Changes to a minibinder against a Rap1a immunity protein domain

The target is a Rap1a immunity protein domain-containing protein from Pseudoxanthomonas.

Target sequence: MLAAMTVVDGACALTVADYEAQRDSADPEVRIAQGIYLLGLGNGFTYANAALATGGQRPLYCAPPKLALNEDNYRRIIDEALRKAREDGRVRDEEPVELFLLIGLSRTFPCA

Starting minibinder: SNSSAILDELRKMSDEELDKLPEFIDNAIEGAGEISIKKVIKEYKKNGKSEEKTEKVVEIVKKRIEEQKKLADKVKKEIEKIKKEKN

Every structure and every shift in binding described here is a computed prediction, not a measurement.

1. Ile35Val with Arg64Trp is predicted to bind worse than the starting design, which remains the current lead. Binder position 35, in helix 2, has no lasting hold on the target with either residue. In helix 3, tryptophan gives up arginine's hydrogen bond to the target's Gln22 and spreads over Leu14, Gln22, Ala33, Gln34 and Tyr37. The wider footprint may not repay that bond and the contacts lost at the binder's Lys20 and Ile60.

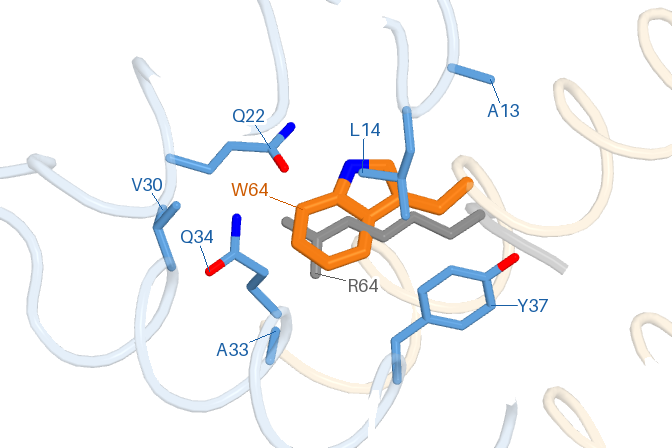
Arg64Trp near the target's Leu14, Gln22 and Tyr37, with the old side chain gray, the new one orange and target residues blue. Here and below, any dashes link polar atoms that lie close in one sampled model; the text counts only contacts that most of the models share.

2. Pairing Ile25Leu with Arg64Trp is expected to hurt, and the current lead stands. Leu25 in helix 2 settles against the target's Leu99, which isoleucine only grazed, and Trp64 hydrogen-bonds to the backbone of target Cys12. However, the binder's Ile60, Val61 and Gln68 each lose a contact, suggesting that helix 3 sits less well around the ring here.

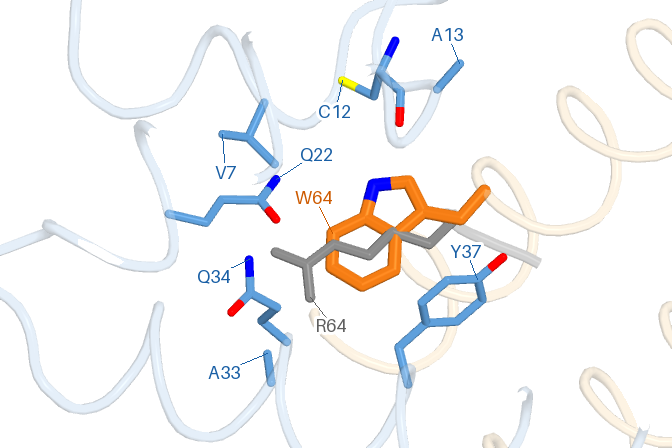
Arg64Trp beside the target's Cys12, Gln22 and Tyr37.

3. Ala5Ile and Lys56Gln together are predicted to diminish binding sharply, and both are dropped. Ile5 in helix 1 keeps alanine's contact with the target's Phe100 and adds Ala85. In helix 3, neutral Gln56 loses lysine's salt bridge to target Asp27 and its contact with Glu29, while the binder's Ile60 and Val61 come away from the surface. Loosening of helix 3 is a plausible cause, though neither change is tested alone.

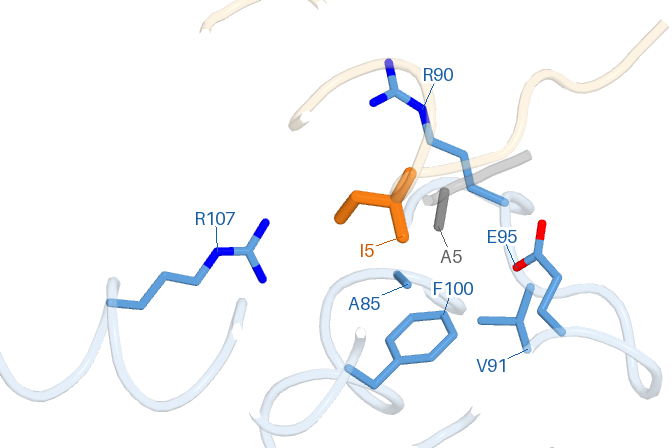
Ala5Ile near the target's Ala85 and Phe100.

4. The design carrying Ala28Leu and Ser36Thr is predicted to bind far worse and is set aside. It cannot be placed reliably on the target, so its contacts are unknown. In the current lead, both positions lie in helix 2, with Ala28 against the target's Gly44 and Phe45, and Ser36 skimming Ile36 and Gly40. Glycines let helices approach closely, so the larger side chains may simply lack room.

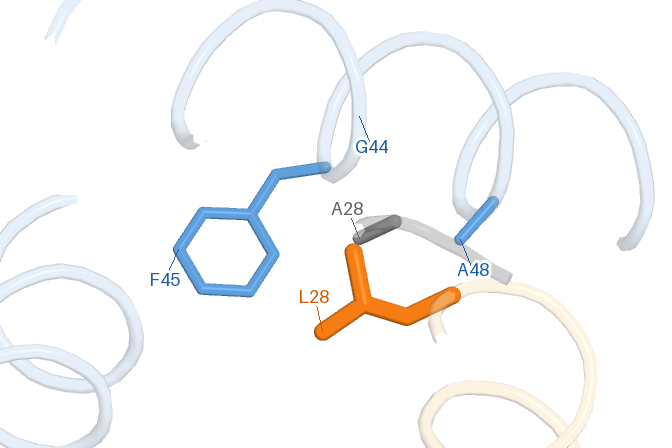
Ala28Leu with the target's Gly44, Phe45 and Ala48.

5. Glu23Asp plus Ile41Lys is expected to hurt, leaving the current lead in place. Neither helix 2 position engages the target before or after, so direct contacts do not explain the result. The binder's Lys20, Tyr44 and Lys56 lose interactions, perhaps through an effect on its own fold.

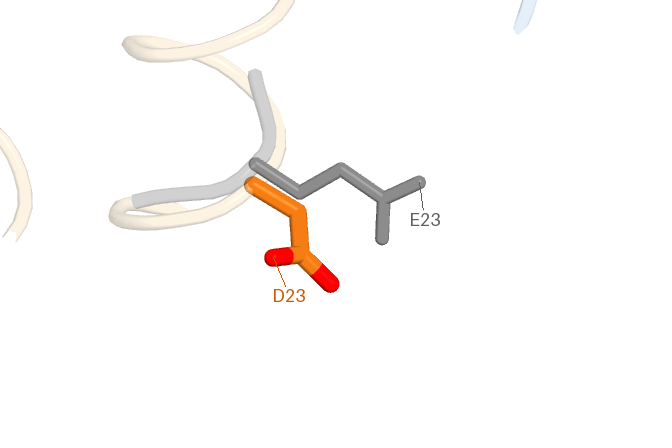
Glu23Asp, with no target residue near enough to draw.

6. A large loss of binding is predicted for Ile60Val with Lys63Gln, so neither is kept. In helix 3, Ile60 rested on the target's Val30 and Ala33, and Lys63 lay against Cys12. Both shorter replacements lose touch, and the binder's Lys56 also lets go of target Asp27 and Glu29. This stretch probably needs side chains long enough to reach the surface.

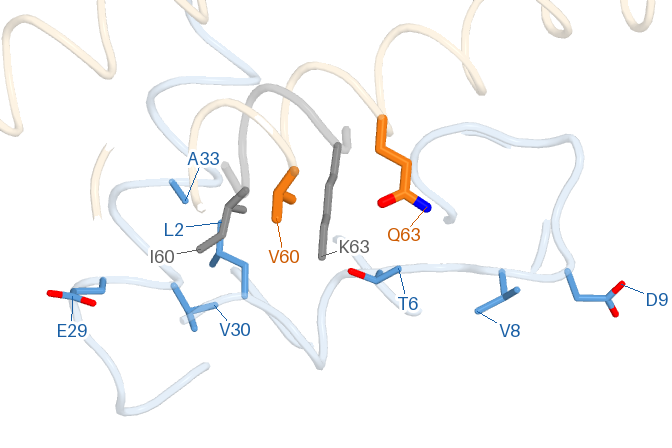
Ile60Val and Lys63Gln near the target's Asp9, Val30 and Ala33.

7. Asn27Glu with Gln68Ala is predicted to boost binding, and this design becomes the current lead. Glu27 in helix 2 only brushes the target's Tyr47, Ala48 and Ala51, much as asparagine brushed the first two. In helix 3, Gln68 lay against target Leu14, Tyr37 and Glu98 and hydrogen-bonded to Glu98, whereas alanine makes only glancing contact. Lost contacts hardly explain a gain, but a small residue that favors helices may let helix 3 sit more comfortably.

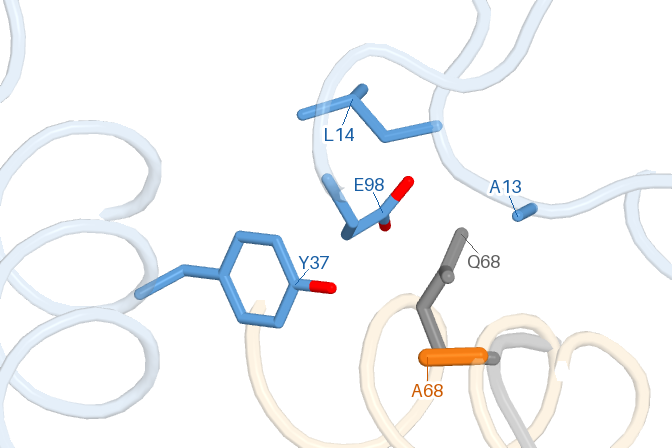
Gln68Ala among the target's Ala13, Leu14, Tyr37 and Glu98.

8. Ala5Ser with Phe24Leu is predicted to leave binding about the same, and the current lead is retained. Ser5 preserves the backbone hydrogen bond to the target's Arg90 and the contact with Phe100. In helix 2, Leu24 occupies the same pocket as phenylalanine, formed by target Phe45, Ala48, Asn49, Leu52, Leu60 and Leu102. This largely hydrophobic site apparently does not require an aromatic ring.

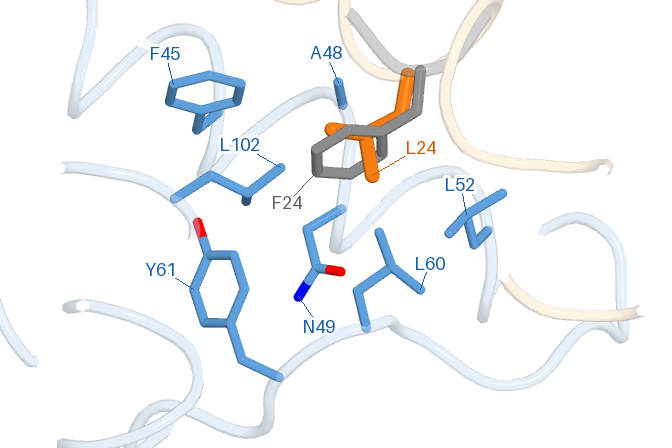
Phe24Leu among the target's Phe45, Leu52, Leu60 and Leu102.

9. Combining Lys20Val and Arg64Trp is predicted to improve binding, giving a new current lead. Val20 in helix 2 trades a hydrogen bond to the backbone of target Arg58 for hydrophobic contact with Leu52. Arg64, which in the previous lead formed a salt bridge to target Asp18, gives way to a ring covering Leu14, Gln22, Ala33, Gln34 and Tyr37. The binder's Lys49 gains a salt bridge to target Glu29, while Lys56 loses its bridge to Asp27. Tryptophan was part of designs 1 and 2, so either Val20 supplies the gain or the ring depends on its surroundings, perhaps the room left by Ala68 one turn away.

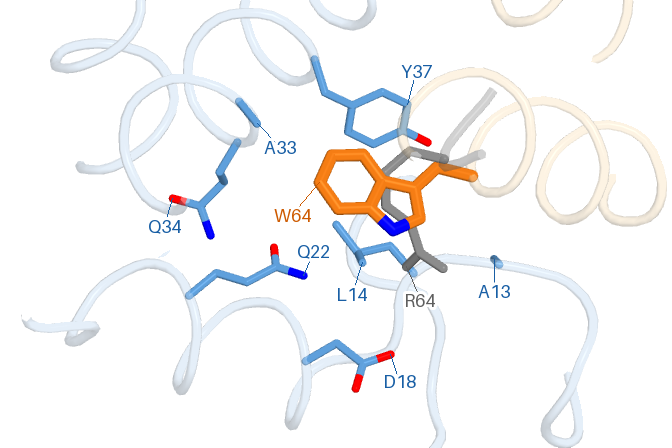
Arg64Trp near the target's Leu14, Asp18, Gln22 and Tyr37.

10. Tyr44Phe and Leu71Asn are expected to hurt badly and are not carried forward. Without its hydroxyl, position 44 in helix 2 cannot hydrogen-bond to the target's Glu29. In helix 3, Leu71 covered target Ala13, Pro96 and Glu98, but the polar asparagine reaches only Pro96. Either loss could account for the drop.

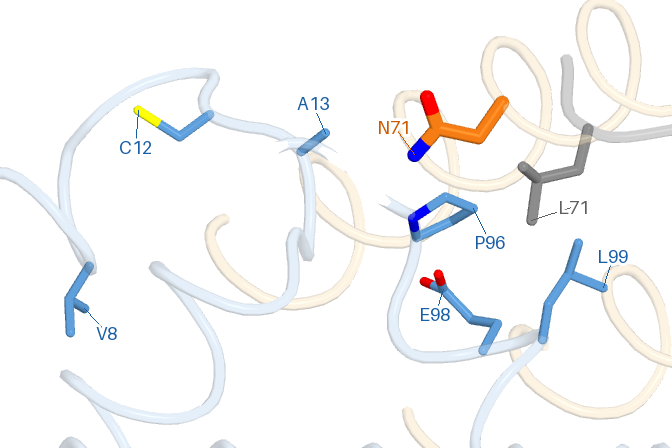
Leu71Asn near the target's Ala13, Pro96 and Glu98.

11. With Phe24His and Ala68Ser, the design is predicted to bind much worse, and the current lead holds. His24 stays in the pocket but loses the target's Asn49 and Leu102, and its polar ring probably suits those surroundings less than phenylalanine or leucine. Ser68 gains hydrogen bonds to target Tyr37 and Glu98, which do not rescue the pair.

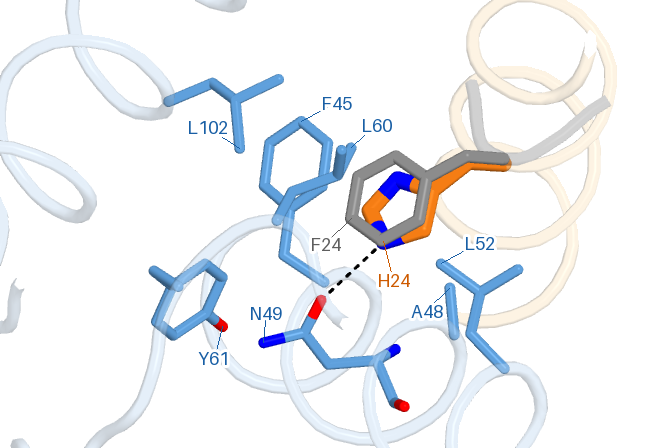
Phe24His among the target's Phe45, Asn49, Leu52 and Leu102.

12. Leu21Tyr with Ala68Ile is predicted to diminish binding greatly, and both are discarded. Each makes firmer contact than the residue it replaces, Tyr21 in helix 2 with the target's Leu60 and Leu102, and Ile68 with Ala13 and Glu98. Yet the binder's Leu71 loses its contact with target Glu98, hinting that the extra bulk props the surfaces apart.

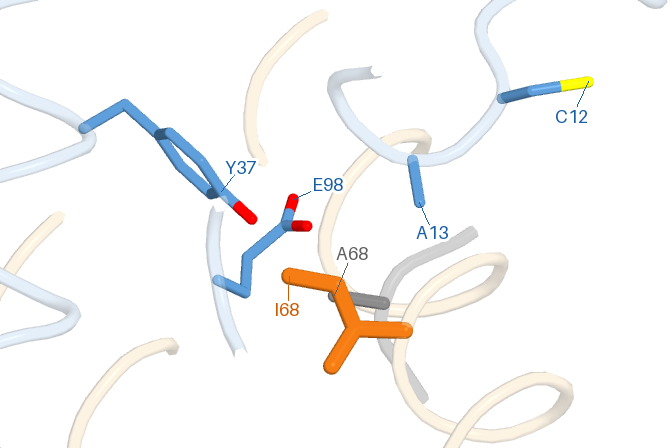
Ala68Ile beside the target's Ala13, Tyr37 and Glu98.

13. Much weaker binding is predicted for Lys49Gln with Ala68Arg, so the current lead stays. Gln49, in the loop after helix 2, forfeits the salt bridge to the target's Glu29. Arg68 forms one with target Glu98 and touches Leu14. Every replacement for Ala68 has added contacts within a design predicted to be far worse, which suggests a tight spot, although each came with a second change.

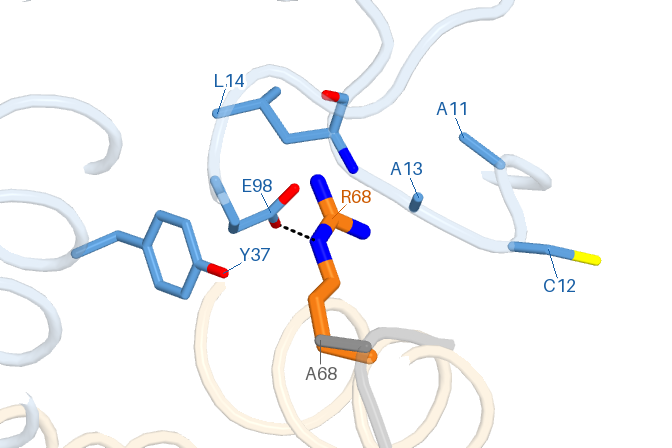
Ala68Arg near the target's Leu14, Tyr37 and Glu98.

14. Gly31Val together with Glu43Thr is expected to help, and the design takes over as the current lead. Both sit in helix 2. Val31 lies against the target's Gly44 and Tyr47, where glycine scarcely reached Gly44, and Thr43 meets target Ile36 more fully than glutamate did. The binder's Glu27 also closes onto target Tyr47, and Leu71 onto Leu99. Compact side chains seem to fill gaps along this face, though the credit cannot be divided.

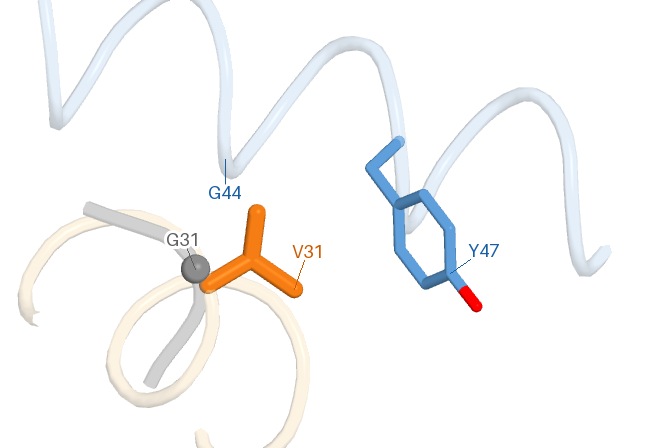
Gly31Val beside the target's Gly44 and Tyr47.

15. Ser3Asp and Glu27Asp make little predicted difference to binding and are not adopted. Asp3, in the N-terminal loop, gains a hydrogen bond to the target's Arg90 through the backbone, while the shorter Asp27 draws back from target Tyr47. The effects may be small or may cancel.

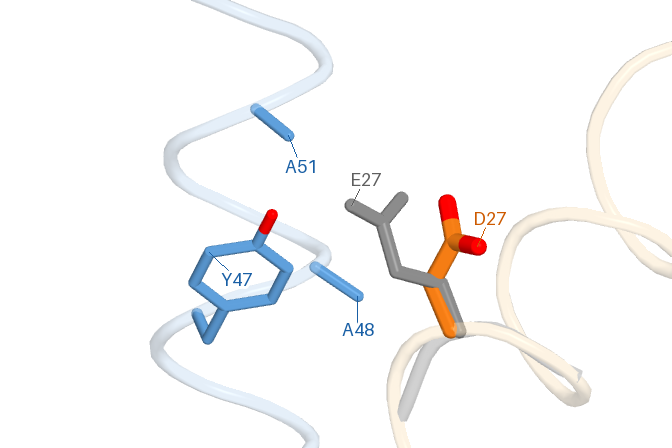
Glu27Asp near the target's Tyr47, Ala48 and Ala51.

16. Binding is predicted to hold steady with Glu9Thr and Val40Ile, so the current lead is kept. Thr9 in helix 1 still touches the target's Ile103 but loses the salt bridge to Arg107. Ile40 in helix 2 rests against target Ile36 just as valine did. The salt bridge appears dispensable in this pairing.

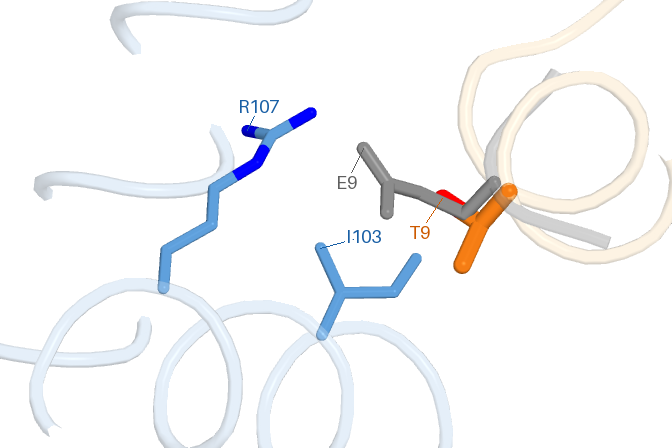
Glu9Thr beside the target's Ile103 and Arg107.

17. Ala5Phe with Asp8Leu is expected neither to help nor to hurt, and neither change is retained. In helix 1, Phe5 extends beyond the target's Phe100 to Ala85, Arg90, Ile103 and Arg107, and Leu8 newly meets Arg90. Losses at the binder's Ala28 and Trp64 may offset this. Position 5 seems to tolerate bulk, making Lys56Gln the likelier problem in design 3.

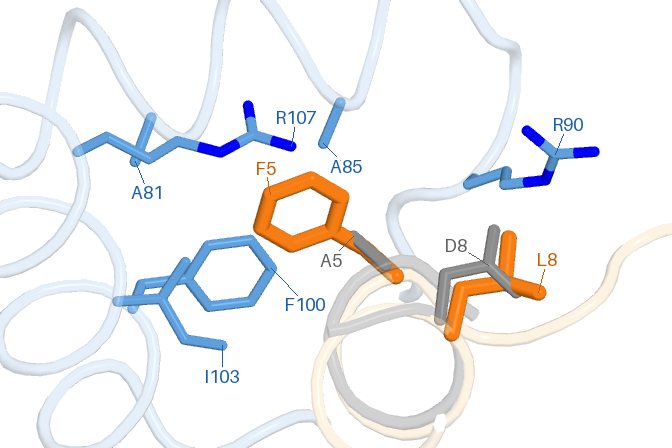
Ala5Phe and Asp8Leu near the target's Ala85, Arg90, Phe100 and Arg107.

18. Ser4Phe plus Val61Phe is predicted to bind about as well as the current lead, which stays. Phe4, in the N-terminal loop, exchanges a hydrogen bond to the target's Glu95 for contact with Arg92, Glu94 and Glu95. Phe61 in helix 3 reaches target Ala33, Ile36 and Tyr37, where valine only skimmed Tyr37. The binder's Ala5, Ile6 and Glu27 lose interactions, so the rings seem to rearrange the interface without improving it.

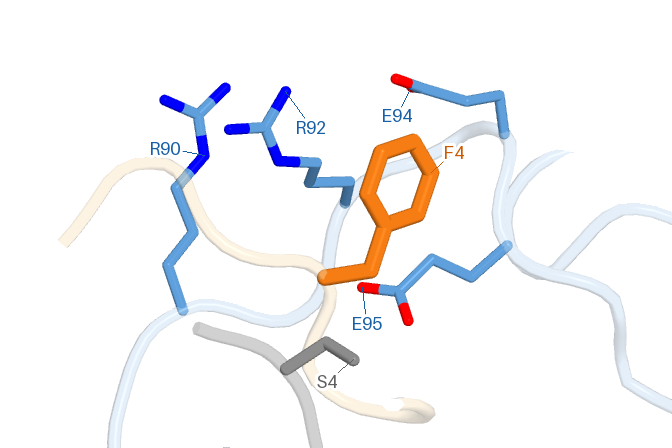
Ser4Phe near the target's Arg92, Glu94 and Glu95.

The best design overall is design 14, which carries Lys20Val, Asn27Glu, Gly31Val, Glu43Thr, Arg64Trp and Gln68Ala. It is predicted to bind far better than the starting minibinder, and its interface is modelled with confidence.

Final sequence: SNSSAILDELRKMSDEELDVLPEFIDEAIEVAGEISIKKVIKTYKKNGKSEEKTEKVVEIVKKWIEEAKKLADKVKKEIEKIKKEKN

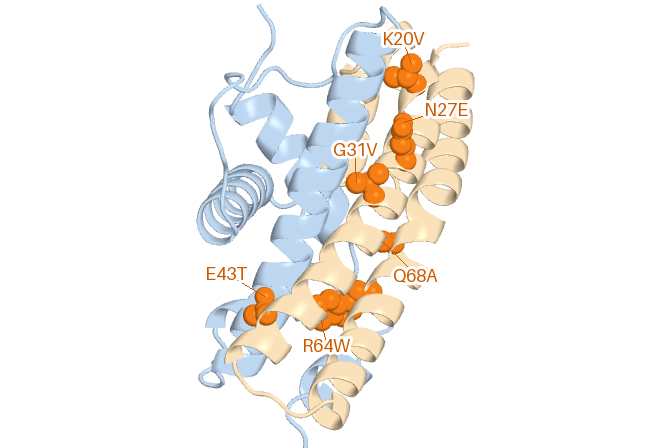
The final complex, with the target pale blue, the binder pale orange and the side chains that differ from the start as orange spheres.

The predictions favor a binder whose helix 2 fits closely along the target from Ile36 to Leu52. Binder position 24 wants a hydrophobic side chain, phenylalanine or leucine, for the pocket around target Phe45, Leu60 and Leu102. Position 28 is best left as alanine opposite target Gly44, with compact residues such as Val20, Val31 and Thr43 filling the gaps along the helix.

On helix 3, the favored arrangement is Trp64 across the target's Leu14, Gln22 and Tyr37, alanine at 68 and Leu71 against target Pro96 and Leu99, with the tryptophan favored only in designs that also have Val20 and Ala68. The binder's Ile60 and Lys63 are worth keeping for their reach, and Tyr44 and Lys49 for their polar bonds to target Glu29. Helix 1 holds the patch around target Phe100 through Ala5 and Ile6, but extra bulk at and around position 5 brings no predicted gain.

Since every change was tested in a pair, these preferences are inferences. They argue against a polar residue at 24 or 71, against enlarging 28 or 68, and against assuming that an added contact or hydrogen bond will improve predicted binding.